Side-chain swaps in an antibody against a peptidase A2 domain-containing protein

The target was a peptidase A2 domain-containing protein from Paenibacillaceae: MNLELINGLPFISVKVTFRDQEITLNNVLIDTGSAGTIFKAELLRSIGVYPEANDYTCAIRGIGGSEVVFFKTINTIEIEEIQLNHFEIEVGEMNYGFPINGILGFDFMQQAGIIIDTKNLEIHHNQ

The starting Fv, with heavy chain (HC) and light chain (LC) each numbered sequentially: VH: EVQLVESGGGLVKPGGSLKLSCAASGFTLSDYWMSWVRQTPEKRLEWVAMIRPSPTIKYYPDSVKGRFTISRDNAKNTLYLQMSSLRSEDTAMYYCARNSGIKGLEYWGQGTLVTVSS VL: DIQMTQSPASQSASLGESVTITCLASQTILDFLAWYQQKPGKSPQLLIYAADNLLDGVPSRFSGSGSGTKFSFKISSLQAEDFVSYYCQQSFDFLITFGGGTKLEIK

Folding the sequences together gives this model.
């Protein structure tokens, strides 16, 4: 599976399924320095992802200061052949001044057993 | 009906270890943010650990970081707090609690008492 | 860490009176503040979330207000069962902190 370099940073497409609706998000940054996985609220609204009464909500610190996000457990998250079920994501506005639709964080990488080959711009999963 | 039942408290000497359990019923534990909160003999409430539905992400205050570990067993629907290098100031009633999003800590257990004394 | 300063630490009052308890945050927490009641020998019980929203089943004599750094909790027309302890709690970020508590005693 191949990574795309945009301005020297690794990007990938991610498929998200929520309540039998799905979306494929391009321009998702791979970031081992992020503990959580976050996606752009504007895009996730198209598959019915909205804040609900029991969703955890707090401020997180990121580029340009604090941002209030809500948390959602989605049915599946998938990168080509690698899939996790029942996965928690962060949902925020993500207005960072750079075209980014999400950040794939260490939580996904650790649960899926991801191996990043930076020389060949590939990702694999650990058997 | 949502219920949380703590167990595993007791008397332990300074430097010792103890593992607390919280049995959850009426909901799937792995769907919620879960916390441990302690109440000292002086009646102060202190949050000491939190785990997200994403089990690799955990939060601790500096006072217990490196000594306490929150975990869960999804098959048993049970939350744990592993405590080590215990000190007299860790003496408290320990509660598990479910975070209900913006509603804060809506559901609490009855607590289990930990006493750290020579 | 966000420090929560709760005052007073104790308060005496008579049945039917009103009391106000205050929490001050060391930085803005927007409205990410909850109020808890704790009866002797029991675990804390959530009364108010998001600064001013009463949990279902909480009597209307309880109210909360404030945003940013200053928050107030008021009990109007005190009943006998209200003479217990109260705590505020912030959840603005991942590091939850509580106020020091207020014990309400009957005169």
């Amino acid at each position: 599976m191949n990574l795309e370099l945009i301005n020297g940073l690794p990007f990938i497409s991610v498929k998200v399924t929520f309540r039998d609706q799905e979306i494929t998000l391009n321009n998702v940054l791979i970031d081992t320095g992020s503990a959580g996985t976050i996606f752009k609220a504007e895009l996730l609204r198209s598959i019915g992802v909205y804040p609900e009464a029991n969703d955890y909500t707090c401020a997180i610190r990121g580029i340009g200061g604090s941002e209030v996000v809500f948390f959602k457990t989605i049915n599946t998250i998938e990168i080509e052949e690698i899939q996790l079920n029942h996965f928690e994501i962060e949902v925020g506005e993500m207005n960072y001044g750079f075209p980014i639709n999400g950040i794939l964080g260490f939580d996904f990488m650790q649960q899926a057993g991801i191996i990043i080959d930076t020389k060949n711009l590939e990702i694999h999963h650990n058997q | 009906e949502v219920q949380l039942v703590e167990s595993g408290g007791g008397l332990v000497k300074p430097g010792g270890s103890l593992k607390l359990s919280c049995a959850a019923s009426g909901f799937t534990l792995s769907d919620y943010w879960m916390s441990w909160v302690r109440q000292t003999p002086e009646k102060r409430l202190e949050w000491v650990a939190m785990i997200r539905p994403s089990p690799t992400i955990k939060y601790y205050p500096d006072s217990v970081k490196g000594r306490f570990t929150i975990s869960r067993d999804n098959a048993k629907n049970t939350l744990y707090l592993q405590m080590s290098s215990l000190r007299s100031e860790d003496t408290a009633m320990y509660y598990c609690a479910r975070n209900s999003g913006i509603k804060g800590l809506e559901y609490w257990g009855q607590g289990t008492l930990v006493t750290v004394s020579s | 860490d966000i420090q929560m300063t709760q005052s007073p630490a104790s308060q005496s009052a008579s049945l039917g009176e009103s009391v106000t308890i205050t929490c001050l945050a060391s930085q803005t927490i927007l409205d990410f503040l909850a109020w808890y009641q704790q009866k002797p020998g029991k675990s804390p019980q959530l009364l108010i979330y998001a600064a001013d929203n009463l949990l279902d089943g909480v009597p209307s004599r309880f109210s909360g207000s404030g945003s940013g750094t200053k928050f107030s909790f008021k009990i109007s027309s005190l009943q006998a069962e209200d003479f217990v302890s109260y705590y505020c709690q912030q959840s603005f970020d991942f590091l939850i902190t509580f106020g020091g508590g207020t014990k309400l005693e009957i005169k």

Every structure and outcome here was computed, and none was measured.

Round one combined HC I57V, HC G101N and LC L30A. HC I57, in CDR-H2, had rested against target D107, while HC G101 and LC L30 only grazed target Y56 and V68, respectively. The variant scored far below the starting design, which remained the baseline. No reliable pose emerged, so the damage could not be traced to one swap.

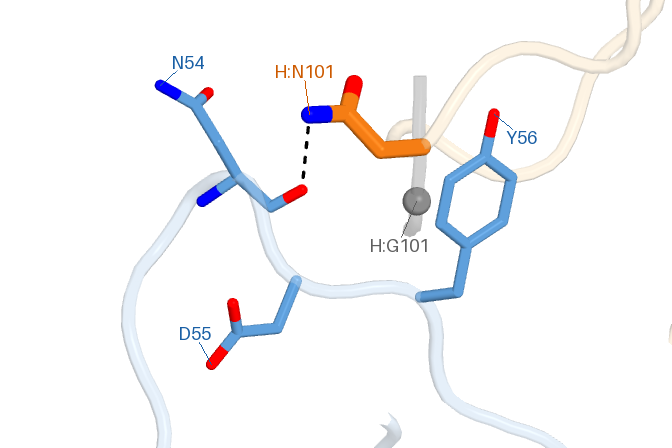
HC G101N near target N54, D55 and Y56, with the old side chain gray, the new one orange and the target blue. Each close-up shows one of several predicted models, with close polar atoms joined by dashes; the description keeps to bonds found in a majority of the models.

Round two tried LC F94P in CDR-L3, where the phenylalanine had lain against target C58, I60 and F71. This was predicted to improve binding and became the baseline. Proline kept only the C58 contact, while HC R52 gained packing on target E90 and HC W33 lost packing on target E88. Those contacts hardly explain the gain, but proline restricts the backbone and may have steadied the loop.

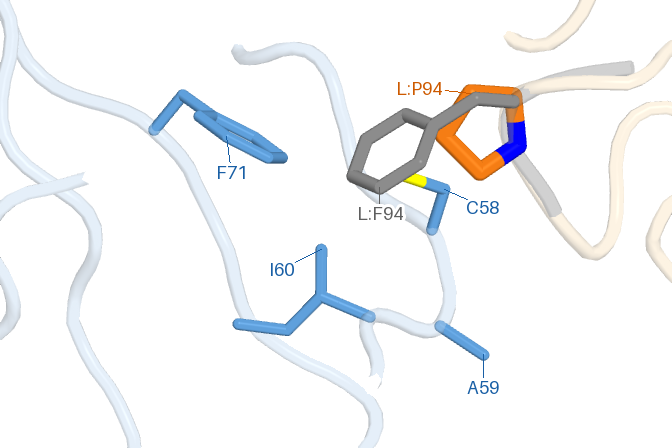
LC F94P with target C58, A59, I60 and F71.

In round three, HC I57K replaced the isoleucine beside target D107. It was far inferior by the score, and no dependable pose was found. A lysine next to an aspartate looks attractive, but this spot probably needed compact, nonpolar packing more than an opposite charge.

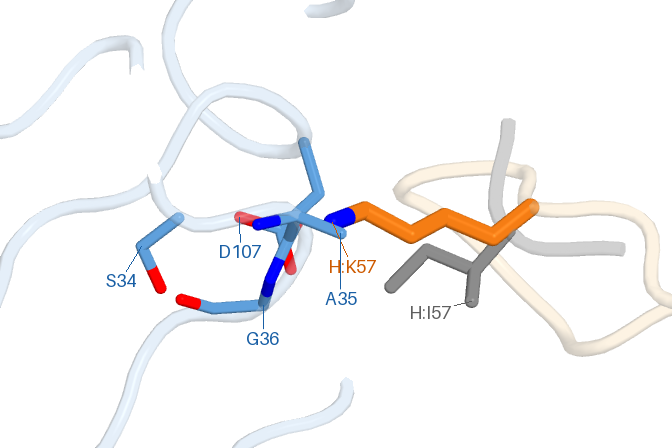
HC I57K, laid onto the earlier design's pose, beside target S34, A35, G36 and D107.

Round four paired HC S54H with LC F92R. The serine had brushed target E88, D107 and Q111, and the phenylalanine had packed against target A59 and shared a backbone hydrogen bond with it. The pair badly underperformed in silico and could not be placed with confidence. Arginine may have been a poor substitute for a ring against alanine, though the histidine could equally have been responsible.

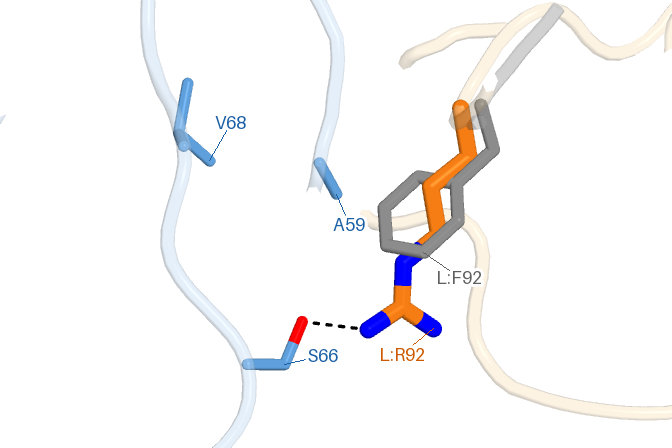
LC F92R near target A59, S66 and V68.

Round five made two CDR-H2 swaps, HC P53I and HC T56L. The proline had sat against target E88, and the threonine had lightly touched target D107 and Q110. The result scored above the baseline and took its place. Isoleucine kept the E88 contact, and leucine packed against Q110. HC W33 and N99 each gained a backbone hydrogen bond to target Y56, and W33 also reached target C58. The swaps may together have seated the heavy chain better.

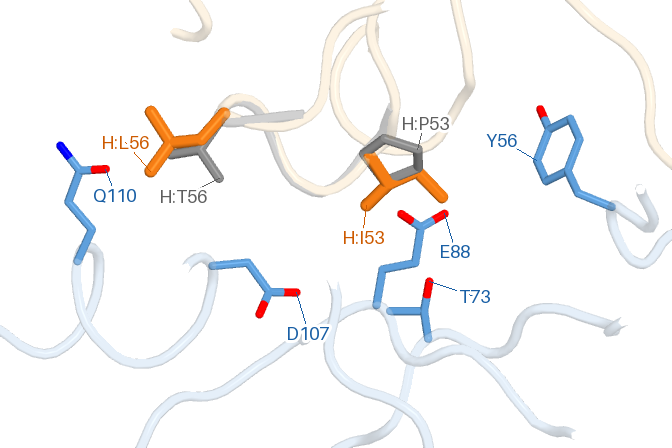
HC P53I and T56L with target Y56, T73, E88, D107 and Q110.

Round six tested LC F32Y, at a CDR-L1 ring that leaned on target T57. Predicted binding was essentially unchanged, so the phenylalanine stayed. Tyrosine preserved the packing and added a hydrogen bond to T57, which perhaps only replaced one previously made with water.

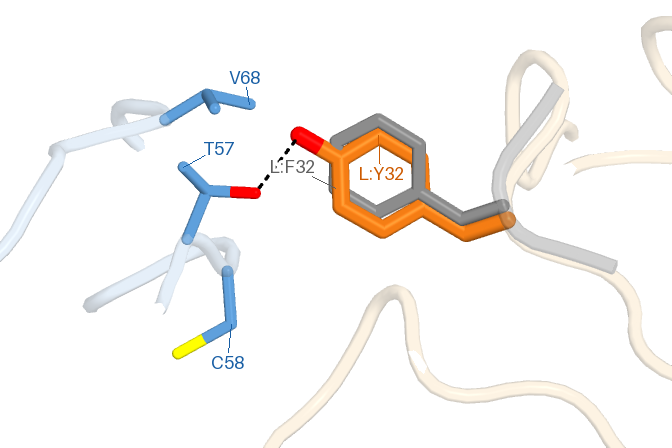
LC F32Y beside target T57, C58 and V68.

Round seven brought HC R52Y, I53H and Y59H. HC R52 had packed against target F71 and E88 and formed salt bridges with E88 and E90. HC I53 had also contacted E88, while HC Y59 skimmed target I60. The trio was predicted to impair binding severely and yielded no trustworthy pose. Removing the charge that faced two glutamates was a plausible cause, though it was not tested alone.

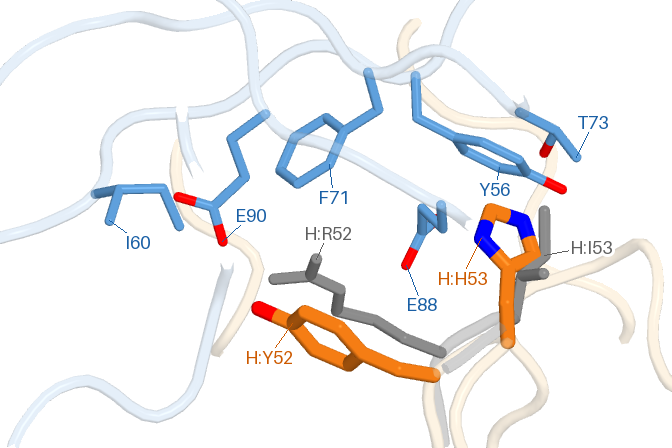
HC R52Y and I53H, laid onto the earlier design's pose, with target Y56, I60, F71, T73, E88 and E90.

In round eight, HC G101Q added a side chain where CDR-H3 passed lightly over target N54, D55 and Y56. It scored about level with the baseline and was not kept. Glutamine packed against all three but formed no hydrogen bond, suggesting that filling the space was not enough.

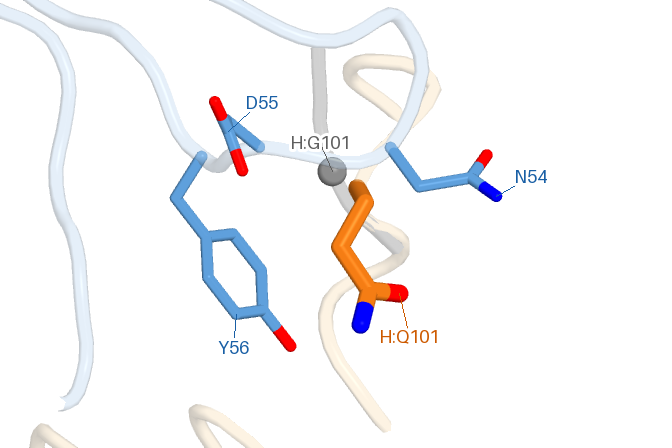
HC G101Q with target N54, D55 and Y56.

Round nine combined HC S30P, S54G and I57K. HC S30 had just reached target H86, HC S54 had made a backbone hydrogen bond to target E88, and HC I57 had nestled against target A35 and D107. This variant fell far below the baseline in score, with no credible pose. The lysine had been enough to do that in round three, so little could be learned about its companions.

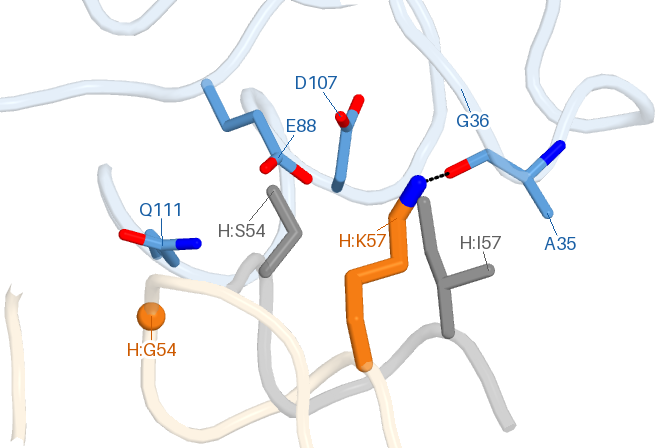
HC I57K and S54G near target A35, G36, E88, D107 and Q111.

Round ten tried HC R52K, S100Y and I102N. The arginine had bridged target E88 and E90 beside F71. HC S100 had grazed target Y56, and HC I102 had grazed target A53, D55 and T57. By the score the variant was greatly inferior, and its pose was unresolved. Lysine retains the charge but lacks arginine's flat, branched end, which may be needed to span both glutamates. The CDR-H3 swaps could also have contributed.

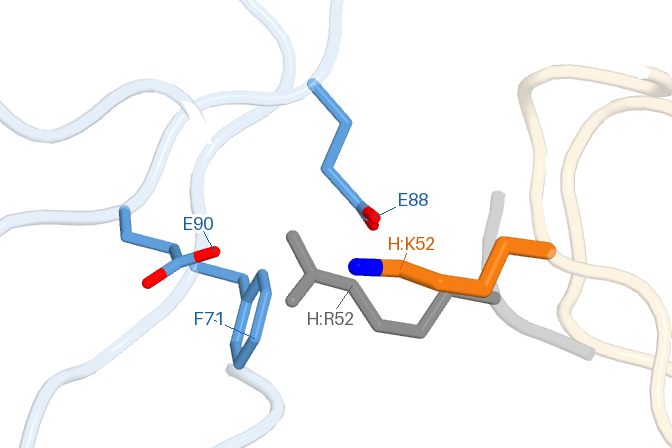
HC R52K beside target F71, E88 and E90.

Round eleven consisted of HC Y32R, S54T and N99Q. HC Y32 had lain at the edge of target Y56, while HC S54 and N99 had made backbone hydrogen bonds to target E88 and Y56, respectively. The model predicted greatly impaired binding. Arginine and glutamine preserved their predecessors' contacts, but threonine lost the E88 bond and merely brushed E88, D107 and Q111. That modest change did not account for so large a drop.

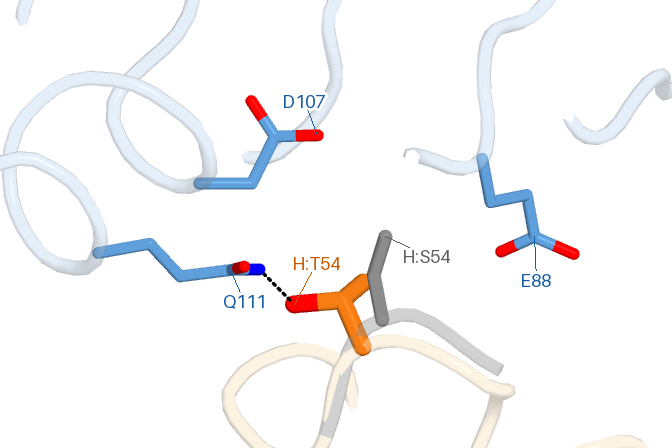
HC S54T near target E88, D107 and Q111.

Round twelve introduced HC I53R, P55E and I102R. HC I53 had packed against target E88, HC P55 had skimmed target Q111, and HC I102 had skimmed target A53, D55 and T57. In silico the variant roughly tied with the baseline, which stood. HC R53 formed a salt bridge with E88, hydrogen-bonded to target T73 and packed on target Y56, while HC L56 reached Q111. However, HC E55 found no lasting partner, R102 stayed peripheral, and S54 lost its E88 bond. Gains and losses may have cancelled.

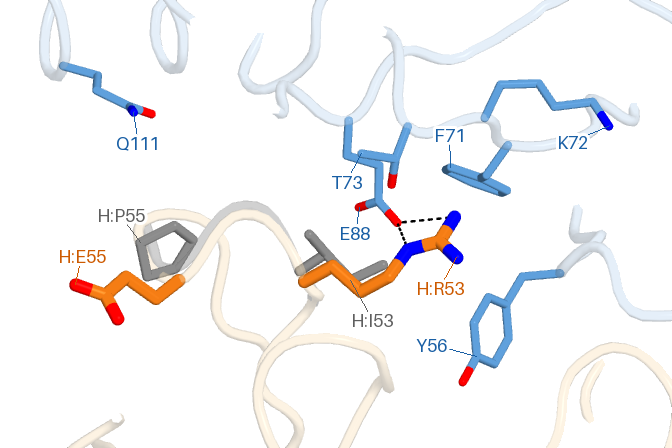
HC I53R and P55E with target Y56, F71, K72, T73, E88 and Q111.

Round thirteen paired HC D31R with HC S54R. The aspartate had hydrogen-bonded to target H86, and the serine had its backbone bond to target E88. The design underperformed the baseline by a wide margin. Its pose shifted, HC R31 had no stable contact, and HC I102 moved onto target A53 and T57. HC R54 made a salt bridge with E88, but HC R52 and W33 lost their bonds to that glutamate, and W33 left target C58. The new arginine may have displaced better partners.

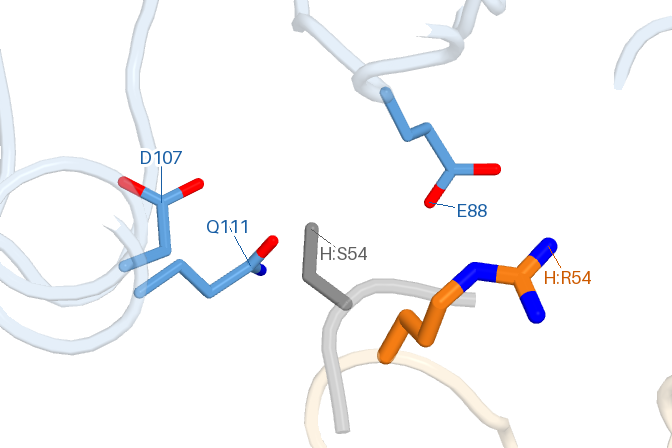
HC S54R near target E88, D107 and Q111.

Round fourteen tested HC I57F with LC L30R. The isoleucine had fitted against target A35 and D107, and the leucine had scarcely met target V68. The pair scored below the baseline and was dropped. Contacts actually grew: phenylalanine added target G36, arginine packed against V68, and HC L56 reached D107. The ring may have been too bulky, or the charge ill-suited to a valine neighbor.

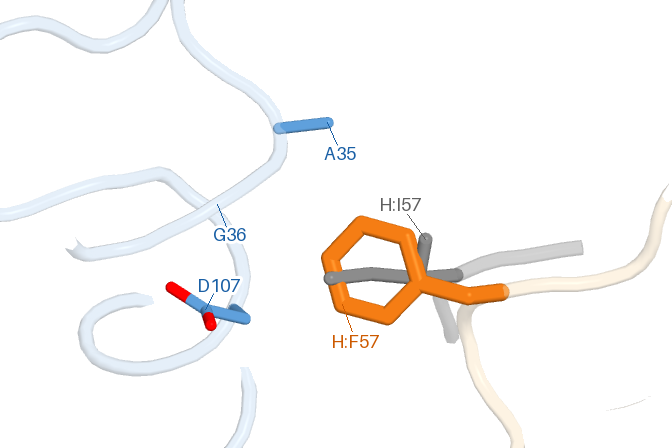
HC I57F beside target A35, G36 and D107.

Round fifteen combined HC I53R, L56T and G101N. HC I53 and L56 had packed against target E88 and Q110, respectively, and HC G101 had grazed target N54, D55 and Y56. The combination outperformed the baseline in silico and replaced it. Arginine made a salt bridge with E88 and packed on Y56, and the restored threonine held the Q110 contact. Asparagine packed against N54 and Y56 and hydrogen-bonded to both, to N54 through its backbone. LC P94 reached target I60, while HC S54 lost its E88 bond. The new polar bonds probably helped, though no swap was isolated. HC G101N had also appeared in round one, a reminder that a poor combination does not condemn each member.

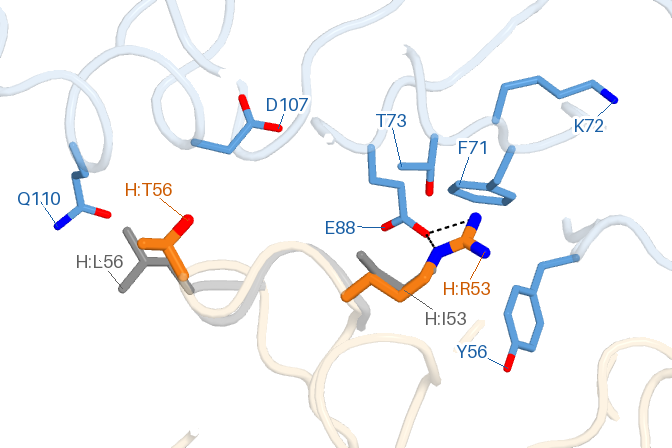
HC I53R and L56T with target Y56, F71, K72, T73, E88, D107 and Q110.

That design was the best overall, scoring far above the start and differing from it by HC P53R, HC G101N and LC F94P: VH: EVQLVESGGGLVKPGGSLKLSCAASGFTLSDYWMSWVRQTPEKRLEWVAMIRRSPTIKYYPDSVKGRFTISRDNAKNTLYLQMSSLRSEDTAMYYCARNSNIKGLEYWGQGTLVTVSS VL: DIQMTQSPASQSASLGESVTITCLASQTILDFLAWYQQKPGKSPQLLIYAADNLLDGVPSRFSGSGSGTKFSFKISSLQAEDFVSYYCQQSFDPLITFGGGTKLEIK

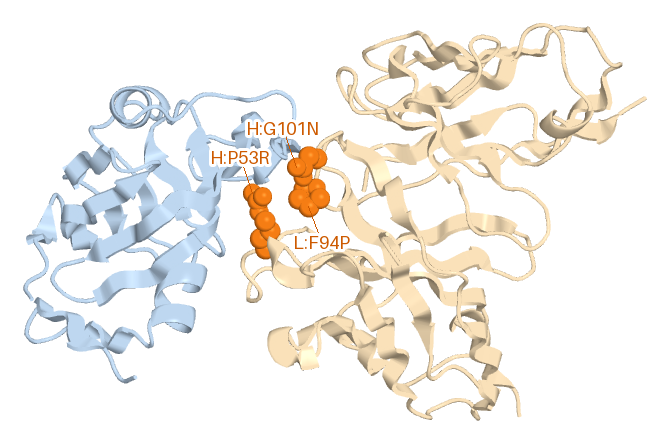
The final complex, with the target pale blue, the binder pale orange and side chains that differ from the start as orange spheres.

For this target, the predictions favored arginines at HC 52 and 53 facing the acidic pair E88 and E90. They favored surrounding target Y56 with tryptophan at HC 33, a backbone bond from HC N99 and a short amide at HC 101. Along target T57 to I60, they favored aromatic rings at LC 32 and 92 and proline at LC 94. Isoleucine at HC 57 suited target A35 and D107, and either threonine or leucine at HC 56 could meet target Q110.

The clearest thing to avoid was lysine at HC 57. Every variant that replaced HC R52, S54 or I57 also scored lower, though mostly alongside other swaps. An added contact, hydrogen bond or opposite charge did not by itself guarantee better predicted binding.